# Designing a minibinder around a loop tryptophan

A tryptophan sits in a loop of our target, a tyrosine-type recombinase/integrase from Mycobacteroides abscessus, amid lysines and arginines. We approach it with a 65-residue minibinder.

Target: MTDEELGRILRVRMWKRTRAMALLATLQGLRVHEIAKVKGEHFDLIARTMIVRGKGNVTKVLPLHPLVVEIAYQMPRKGHWFPSKNGGHVRRESVSHTLGQVFTRAGVQGAGHRLRHWYCTALLEAGVDLRTTQELARHASIQSTQIYTQVKNERRAEGIERLQLPIGRAPIPSLILTDGDAA

Starting binder: NEEEREEKMDFLSDLIMDRFEDIFIEAGLPEDEYEKLPAELASKLAEKFAEEGKLDEALEFFKSL

Predicted complex (target, then binder):
Amino acid sequence: MTDEELGRILRVRMWKRTRAMALLATLQGLRVHEIAKVKGEHFDLIARTMIVRGKGNVTKVLPLHPLVVEIAYQMPRKGHWFPSKNGGHVRRESVSHTLGQVFTRAGVQGAGHRLRHWYCTALLEAGVDLRTTQELARHASIQSTQIYTQVKNERRAEGIERLQLPIGRAPIPSLILTDGDAA
Amino acid sequence: NEEEREEKMDFLSDLIMDRFEDIFIEAGLPEDEYEKLPAELASKLAEKFAEEGKLDEALEFFKSL
Repeated sequence: MTDEELGRILRVRMWKRTRAMALLATLQGLRVHEIAKVKGEHFDLIARTMIVRGKGNVTKVLPLHPLVVEIAYQMPRKGHWFPSKNGGHVRRESVSHTLGQVFTRAGVQGAGHRLRHWYCTALLEAGVDLRTTQELARHASIQSTQIYTQVKNERRAEGIERLQLPIGRAPIPSLILTDGDAA
Repeated sequence: NEEEREEKMDFLSDLIMDRFEDIFIEAGLPEDEYEKLPAELASKLAEKFAEEGKLDEALEFFKSL
């Protein structure tokens, strides 16, 4: 997804429920099934973090984007952000449909997963390394993240130029690094 | 079965609610006054489709919108 397409999507008028879904996908990289399950208890607005359960019940702690913190103050502090009539949470297919309607109103083709694709690309373009991006995106494999690493050769050269050798005065750097870096 | 029927009603209600939100935004209705009405109307319509035995037909229609 291009920045121009995202700009059209973000200018669509949305009520709070729909906007919360869009921001979670765009700025936190959540999948539709993760969005559907969001509860107020998942957020620590003082620490500016949230928890997300992925596949296999693996829990991840994500830092919050400032705009997500702002919407979180408008959402329930306890219970589901997106409740269903049946006393649980909204279905993932309903989240997908809600985001798809935003795409339709924006005149942008595709579905809500393109927001998460933008999130991964934007992290890499902001200088976040591939492994950190994989962790933030909660990809099962590095290959899933690597589809977003098509960067110009200039950016690759700039990355290599940023390398600084950790060659202090210690004759055996591993001994120093083991003690000093273990915190 | 009853669980499947309730899941279809719930999904249909969400699809209809998205349409009502769009309509209310286009009509310029303020969110702070009307925010709960799309869900209430959508729930009533989904229940009526279920009573008339039209859940599958309604799901196909609202998915296509």

That tryptophan is the target's Trp15, and the site also includes a helix running from Glu93 to Arg105 and a loop bearing Lys85 and Asn86. Each variant mutates the best design so far, the incumbent, and is compared with it. Every structure and binding outcome here is a prediction, with no experimental affinity data behind it.

## 1. Positions 21 and 35

Problem: Should I expect isoleucine in place of Glu21, with aspartate in place of Glu35, to boost binding?

Solution: No, expect a steep decline. In the binder's first helix, Glu21 rests against the target's Trp15 and hydrogen-bonds to its backbone and to Thr18. Isoleucine cannot supply those bonds, and the variant has no reliable placement. Glu35, in the second helix, only grazes the target, so position 21 is the likelier cause.

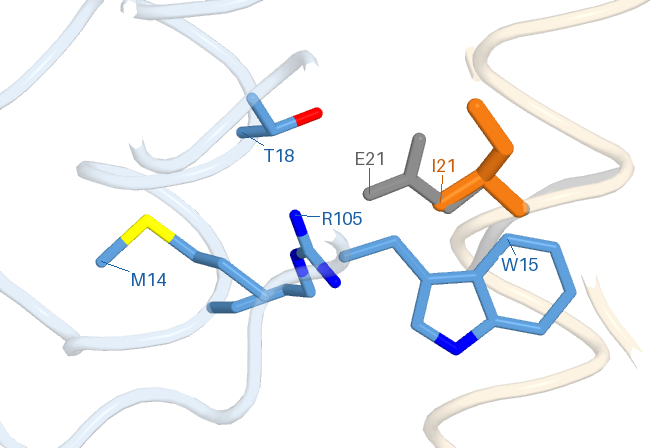
Isoleucine in place of Glu21, overlaid on the earlier pose near the target's Trp15 and Thr18, with the old side chain gray, the new one orange and target residues blue. The close-ups each come from a single predicted structure, whose polar contacts are dashed; the text goes by what most predictions agree on, which may be fewer bonds.

## 2. Positions 10 and 31

Problem: Does alanine in place of Asp10, with glutamine in place of Glu31, gain or lose predicted affinity?

Solution: It loses a great deal. Asp10, in the first helix, skims the target's Asn86 loop. Glu31, in the second, lies against the target's Trp15 and Lys16 and hydrogen-bonds to the Lys16 backbone. The variant's pose is uncertain. Removing negative charge beside a basic surface may hurt, but either mutation could be responsible.

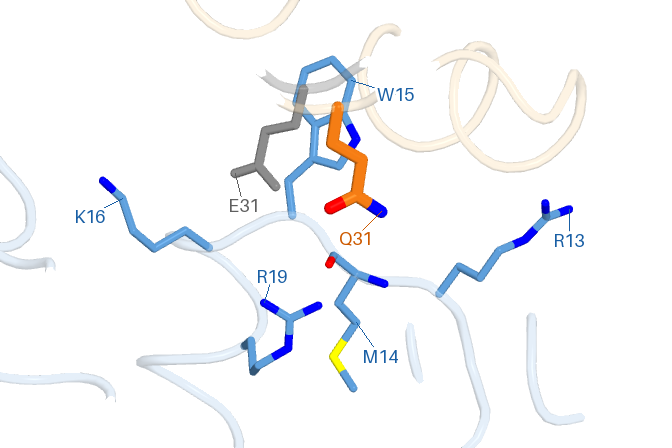
Glutamine in place of Glu31, overlaid on the earlier pose near the target's Trp15 and Lys16.

## 3. Position 19

Problem: Would isoleucine in place of Arg19 count as affinity-maturing?

Solution: No, it sharply erodes predicted affinity. This first-helix arginine only brushes the target's Gln101, yet the variant cannot be placed reliably. The contacts don't explain this; perhaps a long, polar side chain suits this spot better than a branched, greasy one.

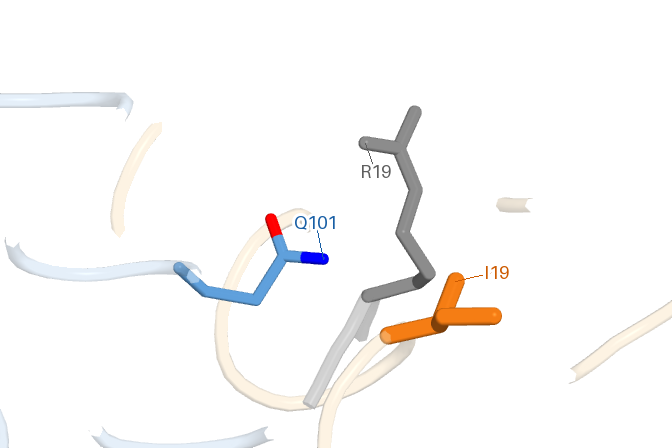
Isoleucine in place of Arg19, beside the target's Gln101.

## 4. Positions 18 and 31

Problem: Should I expect glutamate in place of Asp18, with phenylalanine in place of Glu31, to boost binding?

Solution: No, expect a large drop. From the first helix, Asp18 hydrogen-bonds to the target's His97 and Thr98, including the Thr98 backbone. Glutamate keeps the charge but may overreach, while phenylalanine cannot repeat Glu31's bond to the target's Lys16. No dependable pose emerges, and the two effects cannot be separated.

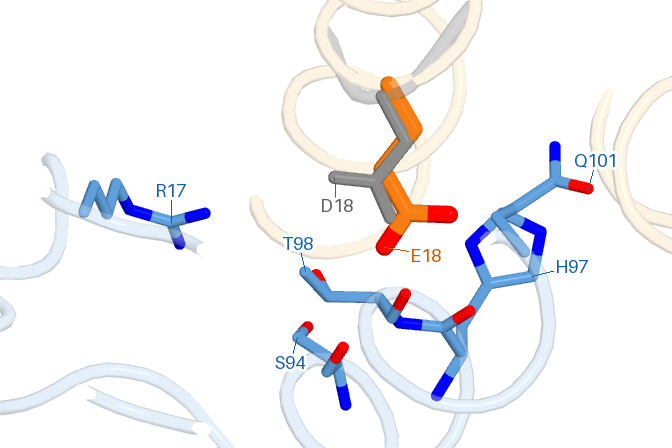
Glutamate in place of Asp18, overlaid on the earlier pose near the target's His97 and Thr98.

## 5. Positions 11 and 18

Problem: Does leucine in place of Phe11, with glutamate in place of Asp18, gain or lose predicted affinity?

Solution: It loses heavily. Phe11, in the first helix, leans on the target's Arg91 and Glu93, and leucine offers less surface. The placement is again uncertain. Glutamate at 18 has now accompanied two losses, which makes it suspect, although it has not been tested alone.

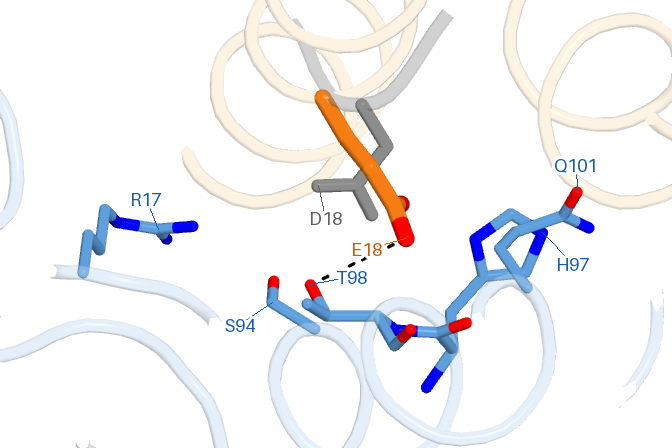
Glutamate in place of Asp18, near the target's Arg17, His97 and Thr98.

## 6. Positions 6 and 17

Problem: Would lysine in place of Glu6, with leucine in place of Met17, count as affinity-maturing?

Solution: Yes, predicted affinity matures, and this variant becomes the incumbent. Both positions lie in the first helix. Lys6, like the glutamate, only grazes the target's Asn86. Met17 merely brushed the target's Arg17, whereas leucine nestles against both Arg17 and Trp15.

Elsewhere, the binder's Asp10 gains a hydrogen bond to Asn86, Asp18 a salt bridge to Arg17, and Glu21 closer contact with Thr18. The binder's Asp22, Ile25 and Glu31 each give up some packing. Leucine's fit is a plausible explanation, but neither mutation is isolated.

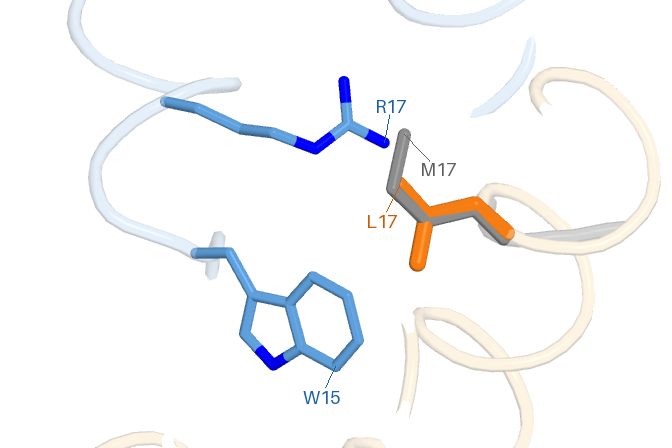
Leucine in place of Met17, beside the target's Trp15 and Arg17.

## 7. Positions 24 and 40

Problem: Should I expect tryptophan in place of Phe24, with lysine in place of Glu40, to boost binding?

Solution: No, expect a severe decline. Phe24, in the first helix, sits against the target's Trp15, where a larger ring may not fit. Glu40, in the second, skims the target's Lys85, which could repel a lysine. With no trustworthy pose, both explanations remain open.

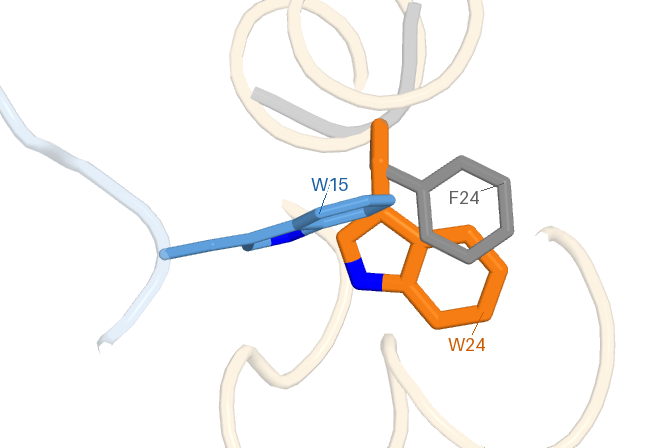
Tryptophan in place of Phe24, overlaid on the earlier pose beside the target's Trp15.

## 8. Positions 15 and 19

Problem: Does valine in place of Leu15, with lysine in place of Arg19, gain or lose predicted affinity?

Solution: It gains, and both mutations carry forward in the new incumbent. Valine keeps leucine's first-helix contact with the target's His97, while neither arginine nor lysine at 19 holds a steady contact here. The binder's Glu7 now meets the target's Arg91 and Glu21 meets Arg105, while Leu17 leaves Arg17. The helix may be settling differently, but the contacts single out neither mutation.

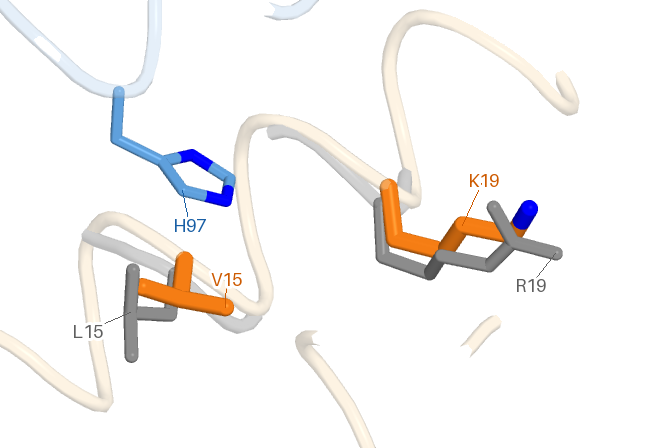
Valine in place of Leu15 and lysine in place of Arg19, with the target's His97.

## 9. Position 17

Problem: Would tryptophan in place of Leu17 count as affinity-maturing?

Solution: No, predicted affinity erodes badly. Leucine touches the target's Trp15, and the new tryptophan touches both Trp15 and Arg17. The contacts alone don't explain the loss, though the bulky ring may fit awkwardly. Touching more of the target does not guarantee a better design.

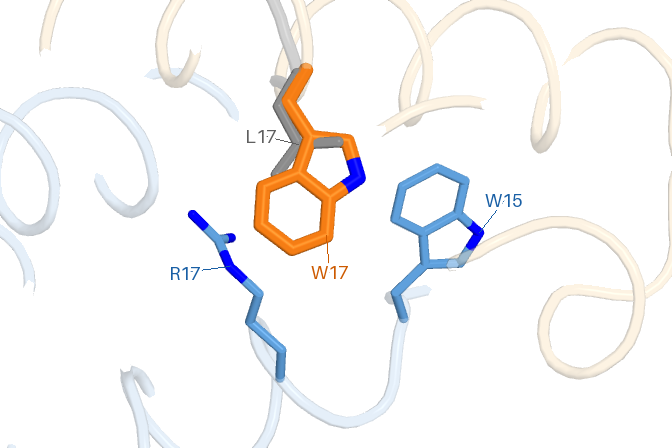
Tryptophan in place of Leu17, beside the target's Trp15 and Arg17.

## 10. Positions 31 and 38

Problem: Should I expect valine in place of Glu31, with isoleucine in place of Pro38, to boost binding?

Solution: No, expect a large decline. Both second-helix positions still touch the target's Trp15, but Val31 loses the contact and backbone hydrogen bond with Lys16. The binder's Asp32 picks up a bond to that backbone, Glu35 reaches Trp15 and Leu17 regains Arg17, apparently without compensating. Replacing proline may also reshape the helix.

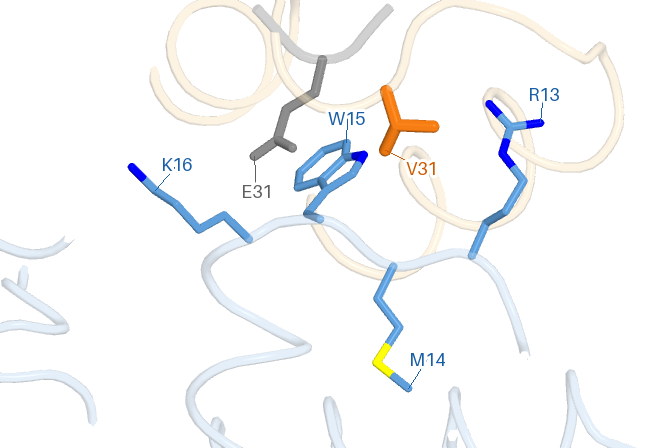
Valine in place of Glu31, near the target's Trp15 and Lys16.

## 11. Position 22

Problem: Does arginine in place of Asp22 gain or lose predicted affinity?

Solution: It gains, giving us a new incumbent. This first-helix aspartate had a hydrogen bond to the target's Gln101 and a salt bridge to Arg105. Arginine gives up both and lies against Arg105 instead. The binder's Phe11 gains contact with His97 and Ile25 regains Trp15, while Glu21 leaves Arg105.

Arginines can stack their flat tips despite their like charges. That, or better seating of the helix, may outweigh the lost salt bridge.

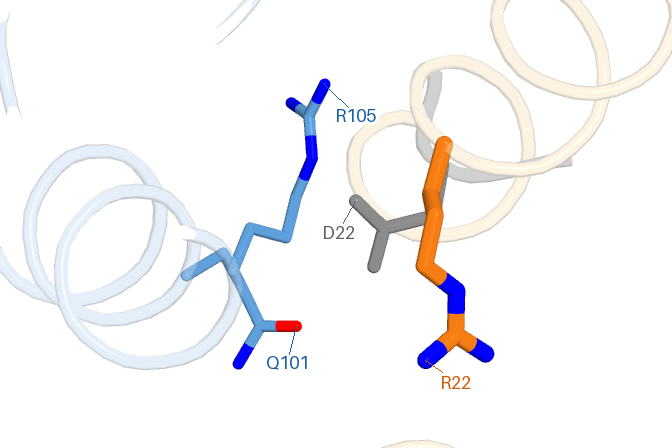
Arginine in place of Asp22, beside the target's Gln101 and Arg105.

## 12. Positions 10 and 21

Problem: Would asparagine in place of Asp10, with phenylalanine in place of Glu21, count as affinity-maturing?

Solution: No, it greatly erodes predicted affinity, and the pose becomes unreliable. Asparagine might preserve Asp10's hydrogen bond to the target's Asn86, though without the charge. Phenylalanine cannot make Glu21's bonds to Thr18 and the Trp15 backbone. As with isoleucine, this suggests that position 21 needs a polar tip, but neither test isolates it.

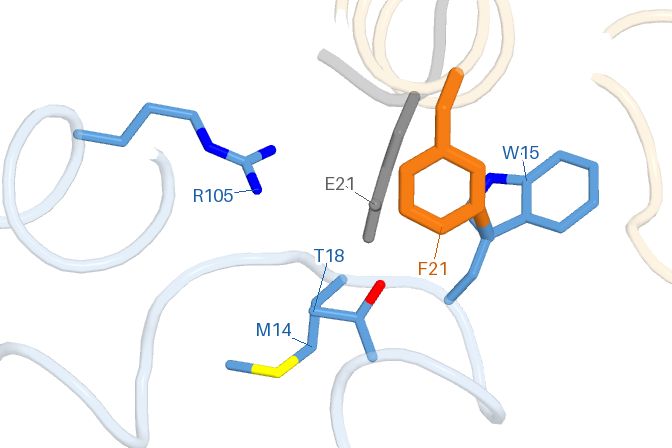
Phenylalanine in place of Glu21, near the target's Trp15 and Thr18.

## 13. Positions 15 and 43

Problem: Should I expect serine in place of Val15, with aspartate in place of Ser43, to boost binding?

Solution: No, expect a steep fall. Valine rests on the target's His97, which the smaller, polar serine hardly reaches. In the second helix, Asp43 touches the target's Lys85 as serine did, without forming a salt bridge. Lost hydrophobic contact at 15 is a reasonable suspect, though aspartate may contribute.

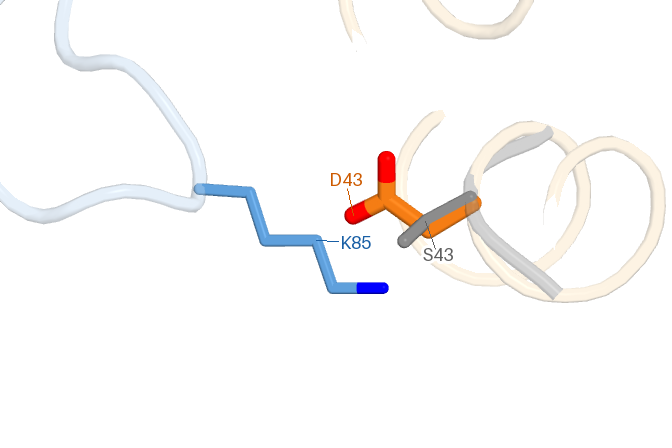
Aspartate in place of Ser43, beside the target's Lys85.

## 14. Positions 35 and 43

Problem: Does tyrosine in place of Glu35, with asparagine in place of Ser43, gain or lose predicted affinity?

Solution: It loses, though not drastically. Position 35 has no lasting target contact before or after, and Asn43 keeps serine's contact with the target's Lys85. The contacts leave this decline unexplained.

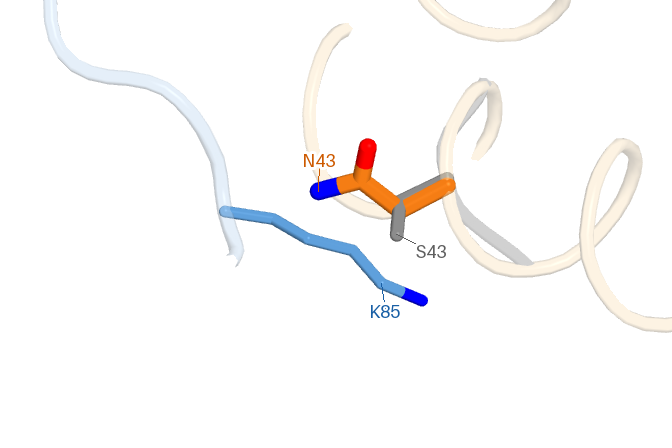
Asparagine in place of Ser43, beside the target's Lys85.

## 15. Position 18

Problem: Would isoleucine in place of Asp18 count as affinity-maturing?

Solution: No, predicted affinity drops sharply. Aspartate forms a salt bridge with the target's Arg17 and hydrogen-bonds to His97 and Thr98. Isoleucine loses all of this and only leans on Gln101. Read alongside the glutamate variants, this single mutation suggests that the spot needs a carboxylate, probably a short one.

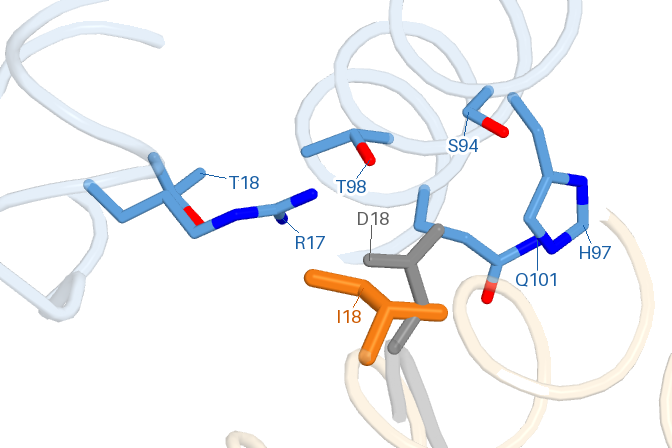
Isoleucine in place of Asp18, among the target's Arg17, His97, Thr98 and Gln101.

## 16. Positions 10 and 25

Problem: Should I expect arginine in place of Asp10, with histidine in place of Ile25, to boost binding?

Solution: No, expect a major decline. Arginine reverses the charge of the residue that bonds to the target's Asn86. Ile25, in the first helix, fits against the target's Arg13, Met14 and Trp15, a patch that may disfavor polar histidine. The variant's placement is doubtful, and either mutation could be why.

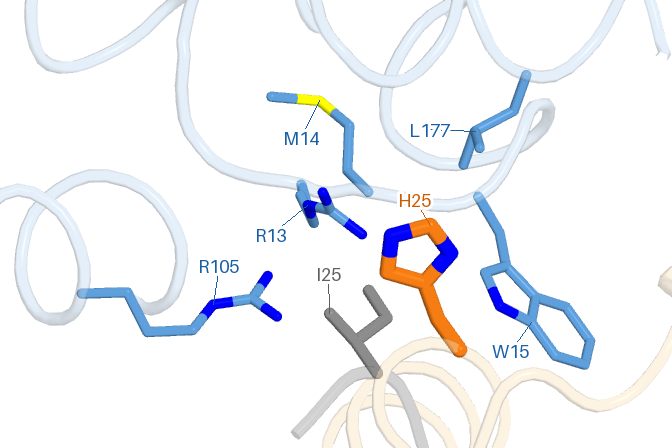
Histidine in place of Ile25, near the target's Arg13, Met14 and Trp15.

## 17. Positions 24 and 25

Problem: Does leucine in place of Phe24, with glutamate in place of Ile25, gain or lose predicted affinity?

Solution: It loses by a wide margin. Both original residues cradle the target's Trp15. Leucine removes an aromatic ring and glutamate puts charge where there was hydrocarbon. No reliable pose remains, plausibly because together they weaken this hydrophobic patch.

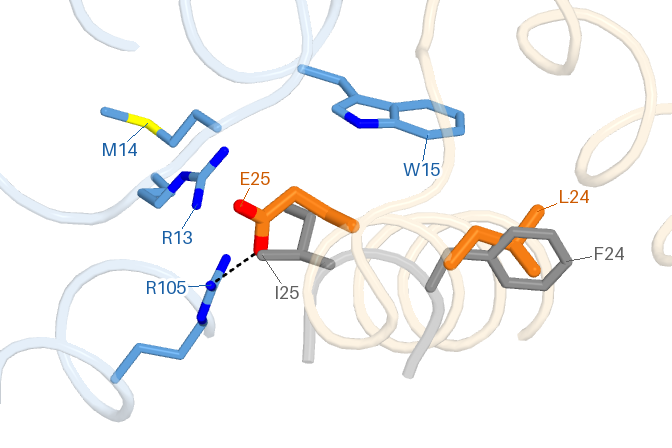
Leucine in place of Phe24 and glutamate in place of Ile25, near the target's Arg13, Met14 and Trp15.

## What the target wants

The best design is variant 11, which carries Lys6, Val15, Leu17, Lys19 and Arg22. Its predicted binding is far better than the start's, and its interface is modelled with confidence.

Final binder: NEEERKEKMDFLSDVILDKFERIFIEAGLPEDEYEKLPAELASKLAEKFAEEGKLDEALEFFKSL

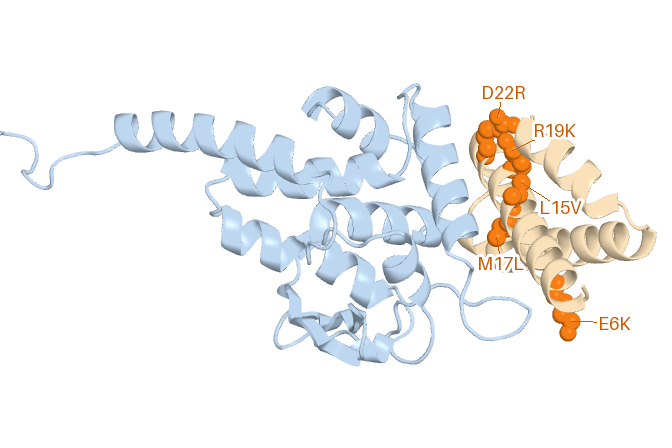
The final complex, with the target pale blue, the binder pale orange and side chains that differ from the start as orange spheres.

The predictions favor surrounding the target's Trp15 with the binder's hydrophobic Leu17, Phe24, Ile25 and Pro38. Beside them, they favor glutamates at 21 and 31, which hydrogen-bond to the backbone of the target's Trp15 and Lys16.

Along the target's helix, they favor a short acid at binder position 18, linking Arg17, His97 and Thr98. The binder's Phe11 and Val15 give hydrophobic contact with His97, Asp14 bonds to Ser94, and arginine beats aspartate at 22, facing Arg105. At the edges of the final model, the binder's Glu7 pairs with Arg91, Asp10 bonds to Asn86, Lys19 bonds to Gln101, and Ser43 touches Lys85.

Single mutations argue against tryptophan at binder position 17 and isoleucine at 18 or 19. Paired mutations argue more tentatively against removing the acids at 10, 21 and 31, lengthening Asp18, resizing Phe24, or putting polar side chains at 15 and 25.